The starting antibody Fv covers a patch of strands and loops on a membrane-bound serine protease from Staphylococcus, where hydrophobic side chains sit beside polar and charged ones. All structures and outcomes here come from comparing computer predictions, and none is measured.

Target: MDKVILKDSTNSESGYNSHDNRSHLVGKTAQTVTDLRPAGIIFCENERIDAVSDGNFILRNKTVKILEVEGTRVVVREVD

Starting Fv: VH: EVQLQQSGPELEKPGASVKISCMASGYTSTDNSFNWVKQSNGKSLEWIGNILIRYDFIRYNQKFKDKATLTVDKSSSTAYMQLKSLTSEDSAVYYCARQDFDGTKLSAMEYWGQGTSVTVSS VL: DIVMTQSPATLSVTPGDRVSLSCRASQSVTNNLHWYQQKSHESPRLLIKYASQSVIPSRFSGSGSGSDFTLSINSVEPEDVGVYYCQNGLGDAYTFGSGTKLEIK

Modelled complex:
Amino acid sequence: MDKVILKDSTNSESGYNSHDNRSHLVGKTAQTVTDLRPAGIIFCENERIDAVSDGNFILRNKTVKILEVEGTRVVVREVD
Amino acid sequence: EVQLQQSGPELEKPGASVKISCMASGYTSTDNSFNWVKQSNGKSLEWIGNILIRYDFIRYNQKFKDKATLTVDKSSSTAYMQLKSLTSEDSAVYYCARQDFDGTKLSAMEYWGQGTSVTVSS
Amino acid sequence: DIVMTQSPATLSVTPGDRVSLSCRASQSVTNNLHWYQQKSHESPRLLIKYASQSVIPSRFSGSGSGSDFTLSINSVEPEDVGVYYCQNGLGDAYTFGSGTKLEIK
Repeated sequence: MDKVILKDSTNSESGYNSHDNRSHLVGKTAQTVTDLRPAGIIFCENERIDAVSDGNFILRNKTVKILEVEGTRVVVREVD
Repeated sequence: EVQLQQSGPELEKPGASVKISCMASGYTSTDNSFNWVKQSNGKSLEWIGNILIRYDFIRYNQKFKDKATLTVDKSSSTAYMQLKSLTSEDSAVYYCARQDFDGTKLSAMEYWGQGTSVTVSS
Repeated sequence: DIVMTQSPATLSVTPGDRVSLSCRASQSVTNNLHWYQQKSHESPRLLIKYASQSVIPSRFSGSGSGSDFTLSINSVEPEDVGVYYCQNGLGDAYTFGSGTKLEIK
């Protein structure tokens, strides 16, 4: 279980800076690491990112597109 | 300490395929990636792609997606790259390299194999 | 792809010199920029990760962020002869500069 690691390690200014730095990811594709029901984890290029689906649940190991980044919130939609 | 041992030199004809290997030893973690890098003319470096072992995620440089196929055998800690439809432009030294993954982010390429020379001639 | 431009192409120096190697990205890569050294007939070797994080305590240091980066060698030694590459770690593909060849006069 890594739920504590995800929460505990990201509440610093680095966590916010990482999400602010993530606006460049809009339009890029990623892979789901977990189911998104609607929240979960994606992997985009070099890192794991907390994300939410754009409506429908998305299963793990699916290709998604990053639609928007707002602060810490990354919204994705399944493609193909 | 992690060590990467690549397969030996290859001499092939145009149109053939070649599969080169990269075996990791000195295990530290399964949370890392294997990268492949082409070096042409002893200088130009081009990233071909990587495979993130934990999730079996494969990412290709678009330039190479129709040329290279990346696979991994987790039980032997061995990565493979197959190059198809070889031409003289594929003659190069090919390196494998590993990025460690700290659970959140991939690091730089910290460990490199010794390189595999591929020569394509008629 | 993010284009990485290195200058100068060749740098001829005397042992003991302090030198700086330049790397410019065609767009911001934040601090996701790494430096490698490649000596003749050897594999590349990581020197600096994330612009400024030295892998081994050494005469090498890195600086910069965004699109302009510098690798500094505070006192060049003959063993530093080789080619130095910067690498973008942010874009759709990792990309390398064309390298700076360091040689001793």

Numbering is sequential along each chain, rather than Kabat style. CDR-H2 lies over target Q31, V33 and F43, CDR-H3 runs along target N46 to R48, and CDR-L3 meets target N46 from the light chain. Each variant is compared with its parent, the best design so far.

## Variant 1

Heavy-chain T104K plus K105H gives a predicted affinity similar to the parent's. In CDR-H3, position 104 keeps its backbone hydrogen bond to target R48, which needs no particular side chain. The histidine still packs on target E47, adding a hydrogen bond to it and contact with target Y16. These bring no net gain, so the parent stays.

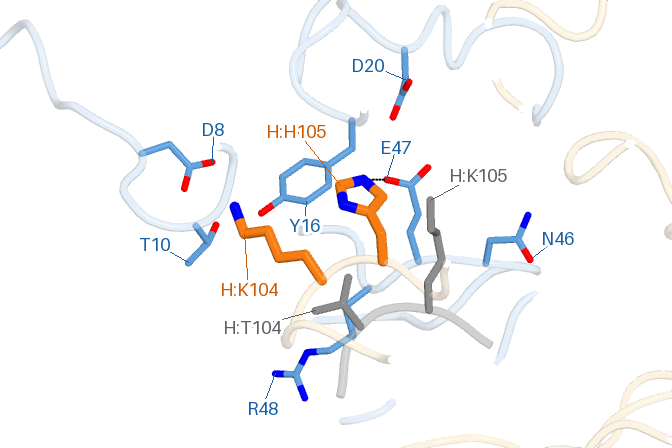
Heavy-chain T104K and K105H near target Y16, E47 and R48, with old side chains gray, new ones orange and target residues blue. These views use one predicted model apiece and draw its polar contacts as dashes; the text follows the consensus of the predictions, so the two can differ.

## Variant 2

With heavy-chain L106V and light-chain L90F and G91S, the predicted grip is looser. The original heavy-chain leucine packs on target F43 and N46, and valine may be too short for that. Both CDR-L3 positions also grow, and without a reliable model of the complex the causes cannot be separated.

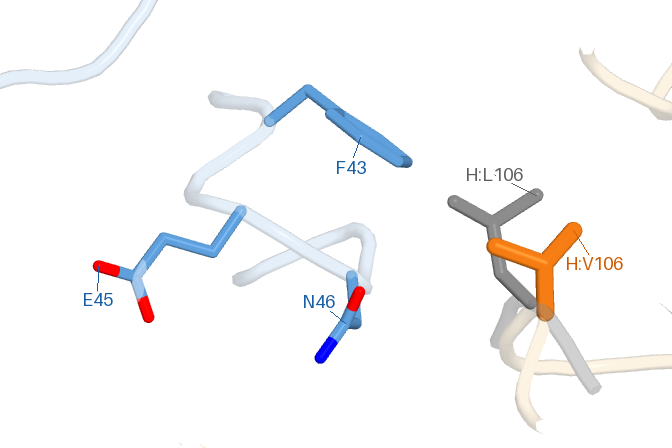
Heavy-chain L106V, overlaid on the parent's pose, beside target F43, E45 and N46.

## Variant 3

With light-chain G89S and Y94F installed, expect an inferior binder. Both parent residues hydrogen-bond to target N46, the glycine through its backbone. Phenylalanine lacks the tyrosine's hydroxyl, and serine could crowd the loop, though no dependable binding mode emerges to check either idea.

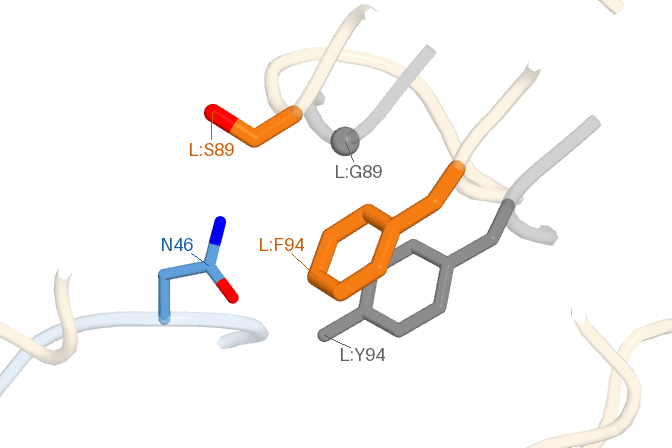
Light-chain G89S and Y94F beside target N46.

## Variant 4

If the Fv takes heavy-chain Y55F and light-chain G91R and D92W, the complex is predicted to form less readily. The mutations remove the hydroxyl that bonds to target R48 and the aspartate that pairs with target K28, while adding bulk to CDR-L3. The placement becomes uncertain, and no single cause stands out.

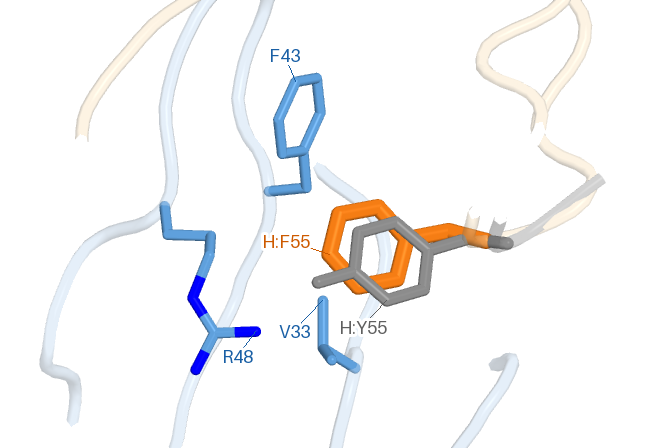
Heavy-chain Y55F, superimposed on the parent's pose, near target V33, F43 and R48.

## Variant 5

Heavy-chain R59Y and G103Y with light-chain G91N likely disfavor binding, by prediction. The parent's arginine packs on target E45, while the heavy- and light-chain glycines graze target R48 and E45, respectively. Replacing glycines may cost room or flexibility, but the model cannot place this variant convincingly. The starting design remains the parent.

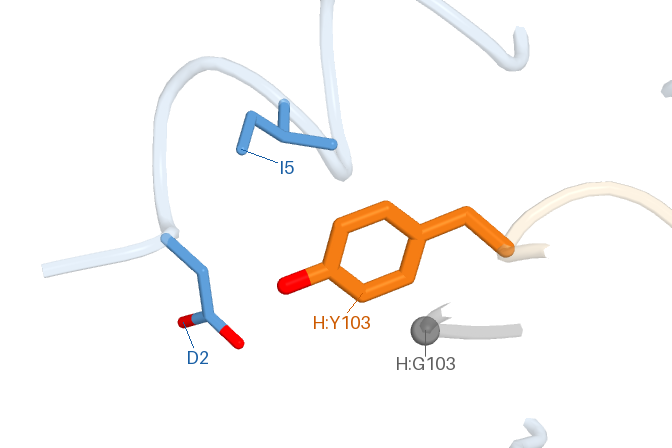
Heavy-chain G103Y, laid onto the parent's pose, with target D2 and I5.

## Variant 6

Under heavy-chain Y55E and F101S and light-chain D92S, the predicted interface becomes much stronger. The glutamate keeps the tyrosine's contact with target V33, trades a hydrogen bond to target R48 for a salt bridge, and bonds through its backbone to target R60. The heavy-chain serine gives up packing on target F43. The light-chain serine loses the salt bridge to target K28 but removes a negative charge near target E45.

The Fv also shifts, bringing heavy-chain D31 and R54 against target R48 and drawing heavy-chain F57 off target F43. Better charge matching is a plausible explanation, though no mutation is isolated. All three carry forward.

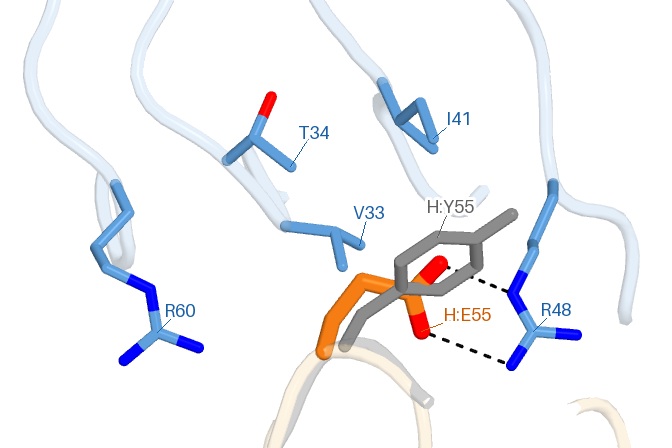
Heavy-chain Y55E near target V33, R48 and R60, with the old binder laid onto the new pose.

## Variant 7

Heavy-chain F57M and T104N with light-chain Y94H give far lower predicted affinity. Methionine still reaches target Q31 and V33, exchanging target N61 for F43, and asparagine keeps the backbone bond to target R48 but leaves E47. Histidine loses the tyrosine's hold on target N46. That loss may matter, even though light-chain N32 bonds to target N46 in the shifted pose.

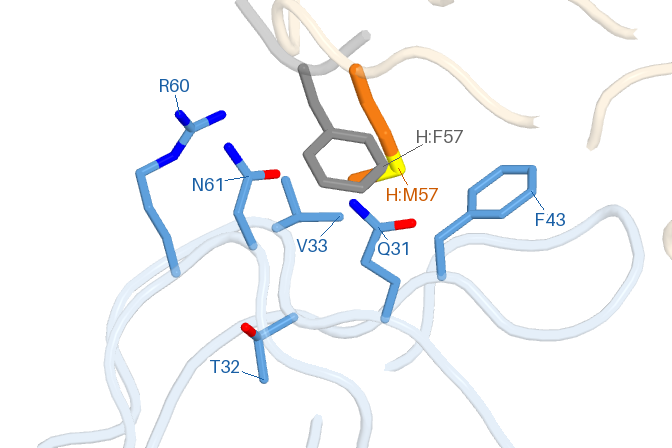
Heavy-chain F57M among target Q31, V33, F43 and N61.

## Variant 8

With light-chain N32V, L90F and Y94I, the modelled grip is much looser, and no credible pose remains. In the parent, the leucine now packs on target E45, the asparagine brushes target N46 and the tyrosine bonds to it. Hydrophobic replacements probably suit this polar loop poorly.

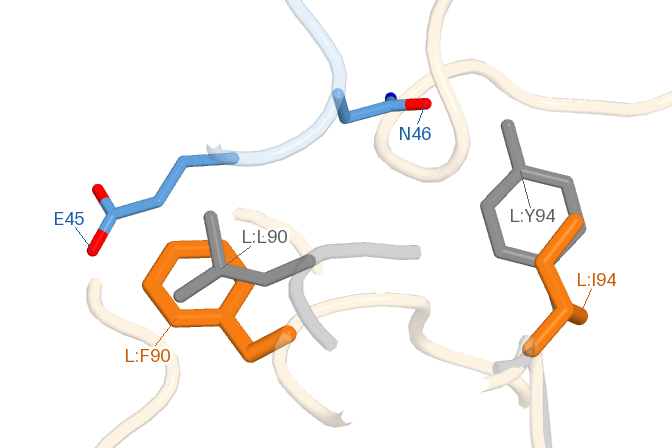
Light-chain L90F and Y94I, overlaid on the parent's pose, beside target E45 and N46.

## Variant 9

With heavy-chain D31E and E55D installed, the Fv is predicted to be a far poorer binder. Both positions contact target R48 in the parent, and both keep their charge while one lengthens and the other shortens. Reach may therefore matter, although the resulting model is too uncertain to show how.

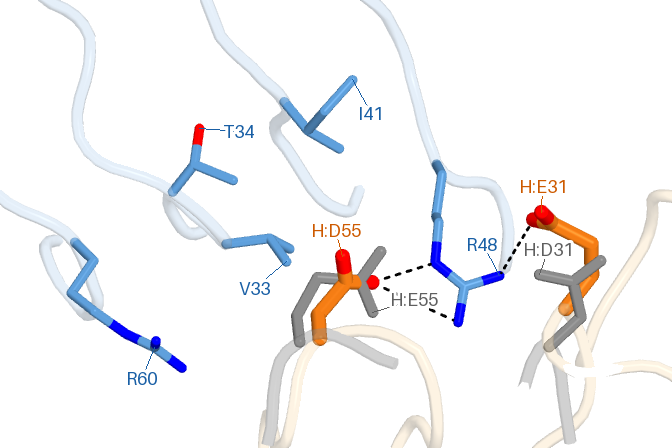
Heavy-chain D31E and E55D with target V33, R48 and R60.

## Variant 10

Given heavy-chain E55Y and L106G and light-chain L90A, the complex is expected to form much less readily. The mutations remove the glutamate paired with target R48 and the leucines covering target F43 and E45. Lost packing could contribute, but there is no trustworthy structure to divide the blame.

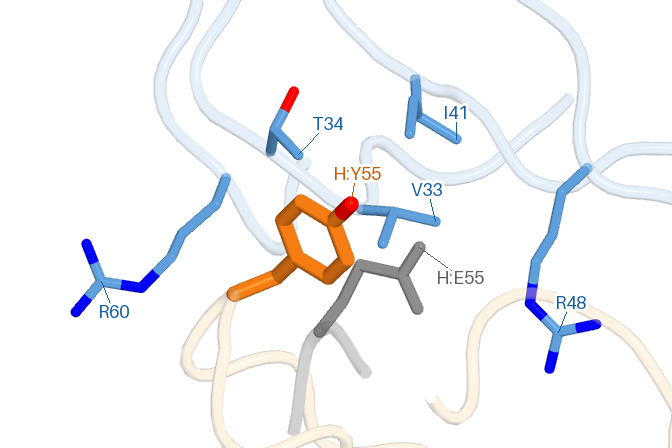
Heavy-chain E55Y near target V33, R48 and R60.

## Variant 11

Heavy-chain D56V with S101F is predicted to favor complex formation. Valine keeps the aspartate's backbone bond to target R60. The restored phenylalanine packs on target R48, which serine only grazed, and aromatic rings generally suit arginine's flat guanidinium group. Heavy-chain D31 now forms a salt bridge with target R48, and heavy-chain F57 regains target F43, although heavy-chain R54 and E55 stop packing on the arginine. Both mutations carry forward.

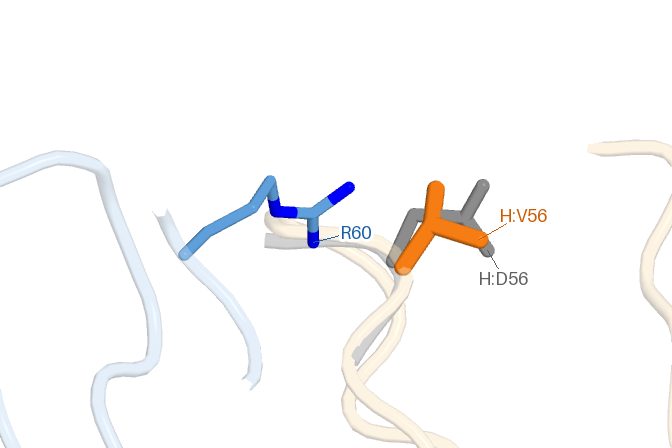
Heavy-chain D56V beside target R60.

## Variant 12

Under heavy-chain E55Y, V56D and K105R, the computed interface becomes much weaker. Tyrosine replaces the salt bridge to target R48 with a hydrogen bond, and positions 55 and 56 both lose their backbone bonds to target R60. The new arginine packs on target E47 as lysine did, so the damage seems to lie in CDR-H2.

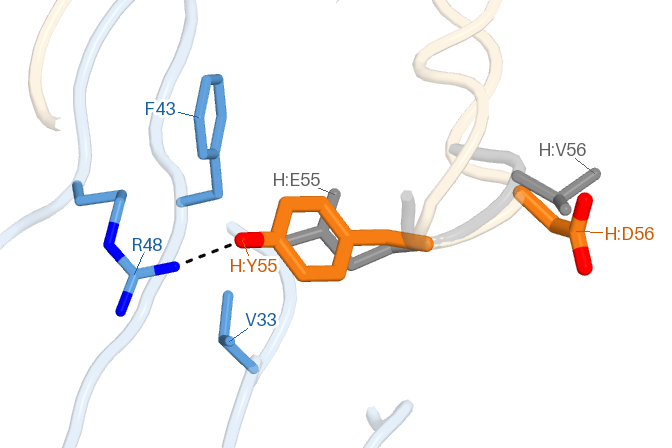
Heavy-chain E55Y and V56D near target V33, F43 and R48, with the old binder laid onto the new pose.

## Variant 13

Heavy-chain E55Y plus K105R leaves predicted affinity about level with the parent's. In a shifted pose, tyrosine packs on target V33 and T34, hydrogen-bonds to target R48 and keeps the backbone bond to target R60. The new arginine only skims target N46 and E47.

The parent stays, but the comparison is useful: variant 12 differs only by heavy-chain V56D, which isolates that mutation as costly in this background. Valine may help hold the backbone against target R60. The glutamate's salt bridge, meanwhile, appears replaceable here.

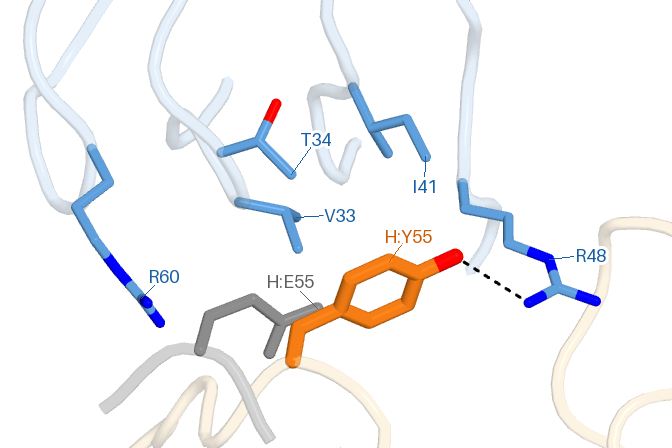
Heavy-chain E55Y among target V33, T34, R48 and R60.

## Variant 14

With heavy-chain F57L and F101R, the predicted grip is far looser. Leucine keeps target Q31 and F43 but misses V33. Arginine loses the ring's packing on target R48 and may repel it. The heavy-chain D31 salt bridge and both backbone bonds to target R60 also disappear, and new packing elsewhere apparently fails to compensate.

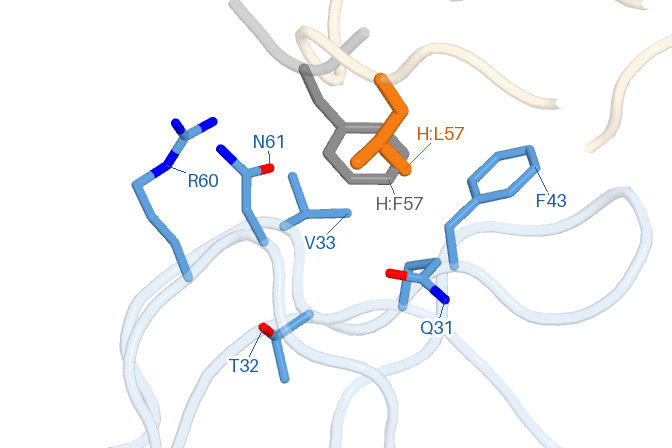
Heavy-chain F57L near target Q31, V33 and F43.

## Variant 15

With heavy-chain E55H and F57N installed, expect a markedly inferior binder. Histidine keeps the backbone bond to target R60 but loses the salt bridge to R48. Asparagine hydrogen-bonds to target N61 and the V33 backbone, yet gives up packing on target Q31 and F43. These polar contacts seem a poor trade for the ring and the charge.

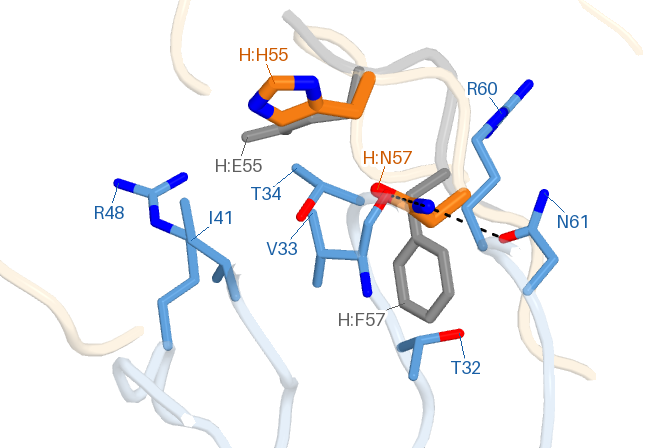
Heavy-chain E55H and F57N near target V33, R48, R60 and N61.

## Variant 16

If the Fv takes heavy-chain L52F and R54G, the complex is predicted to form far less readily. Phenylalanine keeps the leucine's contact with target F43 and adds R48, while glycine removes a positive charge near target R48. Both look helpful, so the contacts do not explain the result. Crowding or a loosened CDR-H2 is possible.

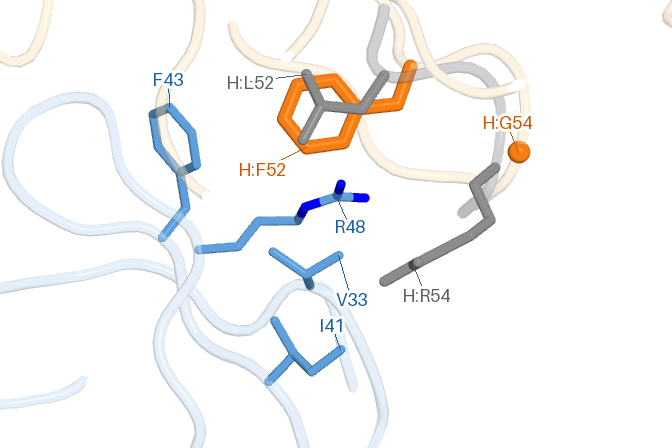
Heavy-chain L52F and R54G near target F43 and R48.

## The overall best and what the target wants

Variant 11 is the best design, predicted to bind far better than the start and with a confidently modelled interface. Its net mutations are heavy-chain Y55E and D56V and light-chain D92S.

Final Fv: VH: EVQLQQSGPELEKPGASVKISCMASGYTSTDNSFNWVKQSNGKSLEWIGNILIREVFIRYNQKFKDKATLTVDKSSSTAYMQLKSLTSEDSAVYYCARQDFDGTKLSAMEYWGQGTSVTVSS VL: DIVMTQSPATLSVTPGDRVSLSCRASQSVTNNLHWYQQKSHESPRLLIKYASQSVIPSRFSGSGSGSDFTLSINSVEPEDVGVYYCQNGLGSAYTFGSGTKLEIK

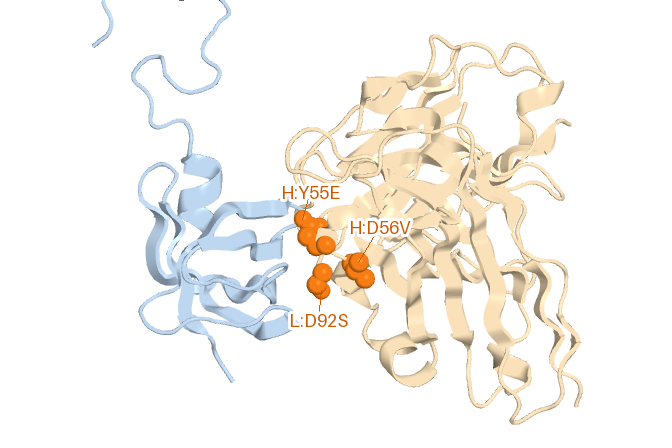
The final complex, with the target pale blue, the binder pale orange and side chains that differ from the start as orange spheres.

The predictions favor surrounding target R48 with acids at heavy-chain 31 and 55 and an aromatic ring at heavy-chain 101, though tyrosine can serve at 55 in one context. They favor valine over aspartate at heavy-chain 56, where the backbone meets target R60. Target V33 and F43 suit hydrophobic cover, with heavy-chain F57 on both and heavy-chain L52 and L106 on the latter. Target N46 suits hydrogen bonds from light-chain Y94 and the backbones of light-chain G89 and heavy-chain L106. Heavy-chain 104 and 105 allow some variation, and light-chain 92 is neutral in the best design.

Avoid replacing heavy-chain F57 or light-chain Y94, shrinking heavy-chain L106, or enlarging the CDR-L3 glycines. Each was tested only alongside other mutations, but every variant containing one is predicted to bind less well.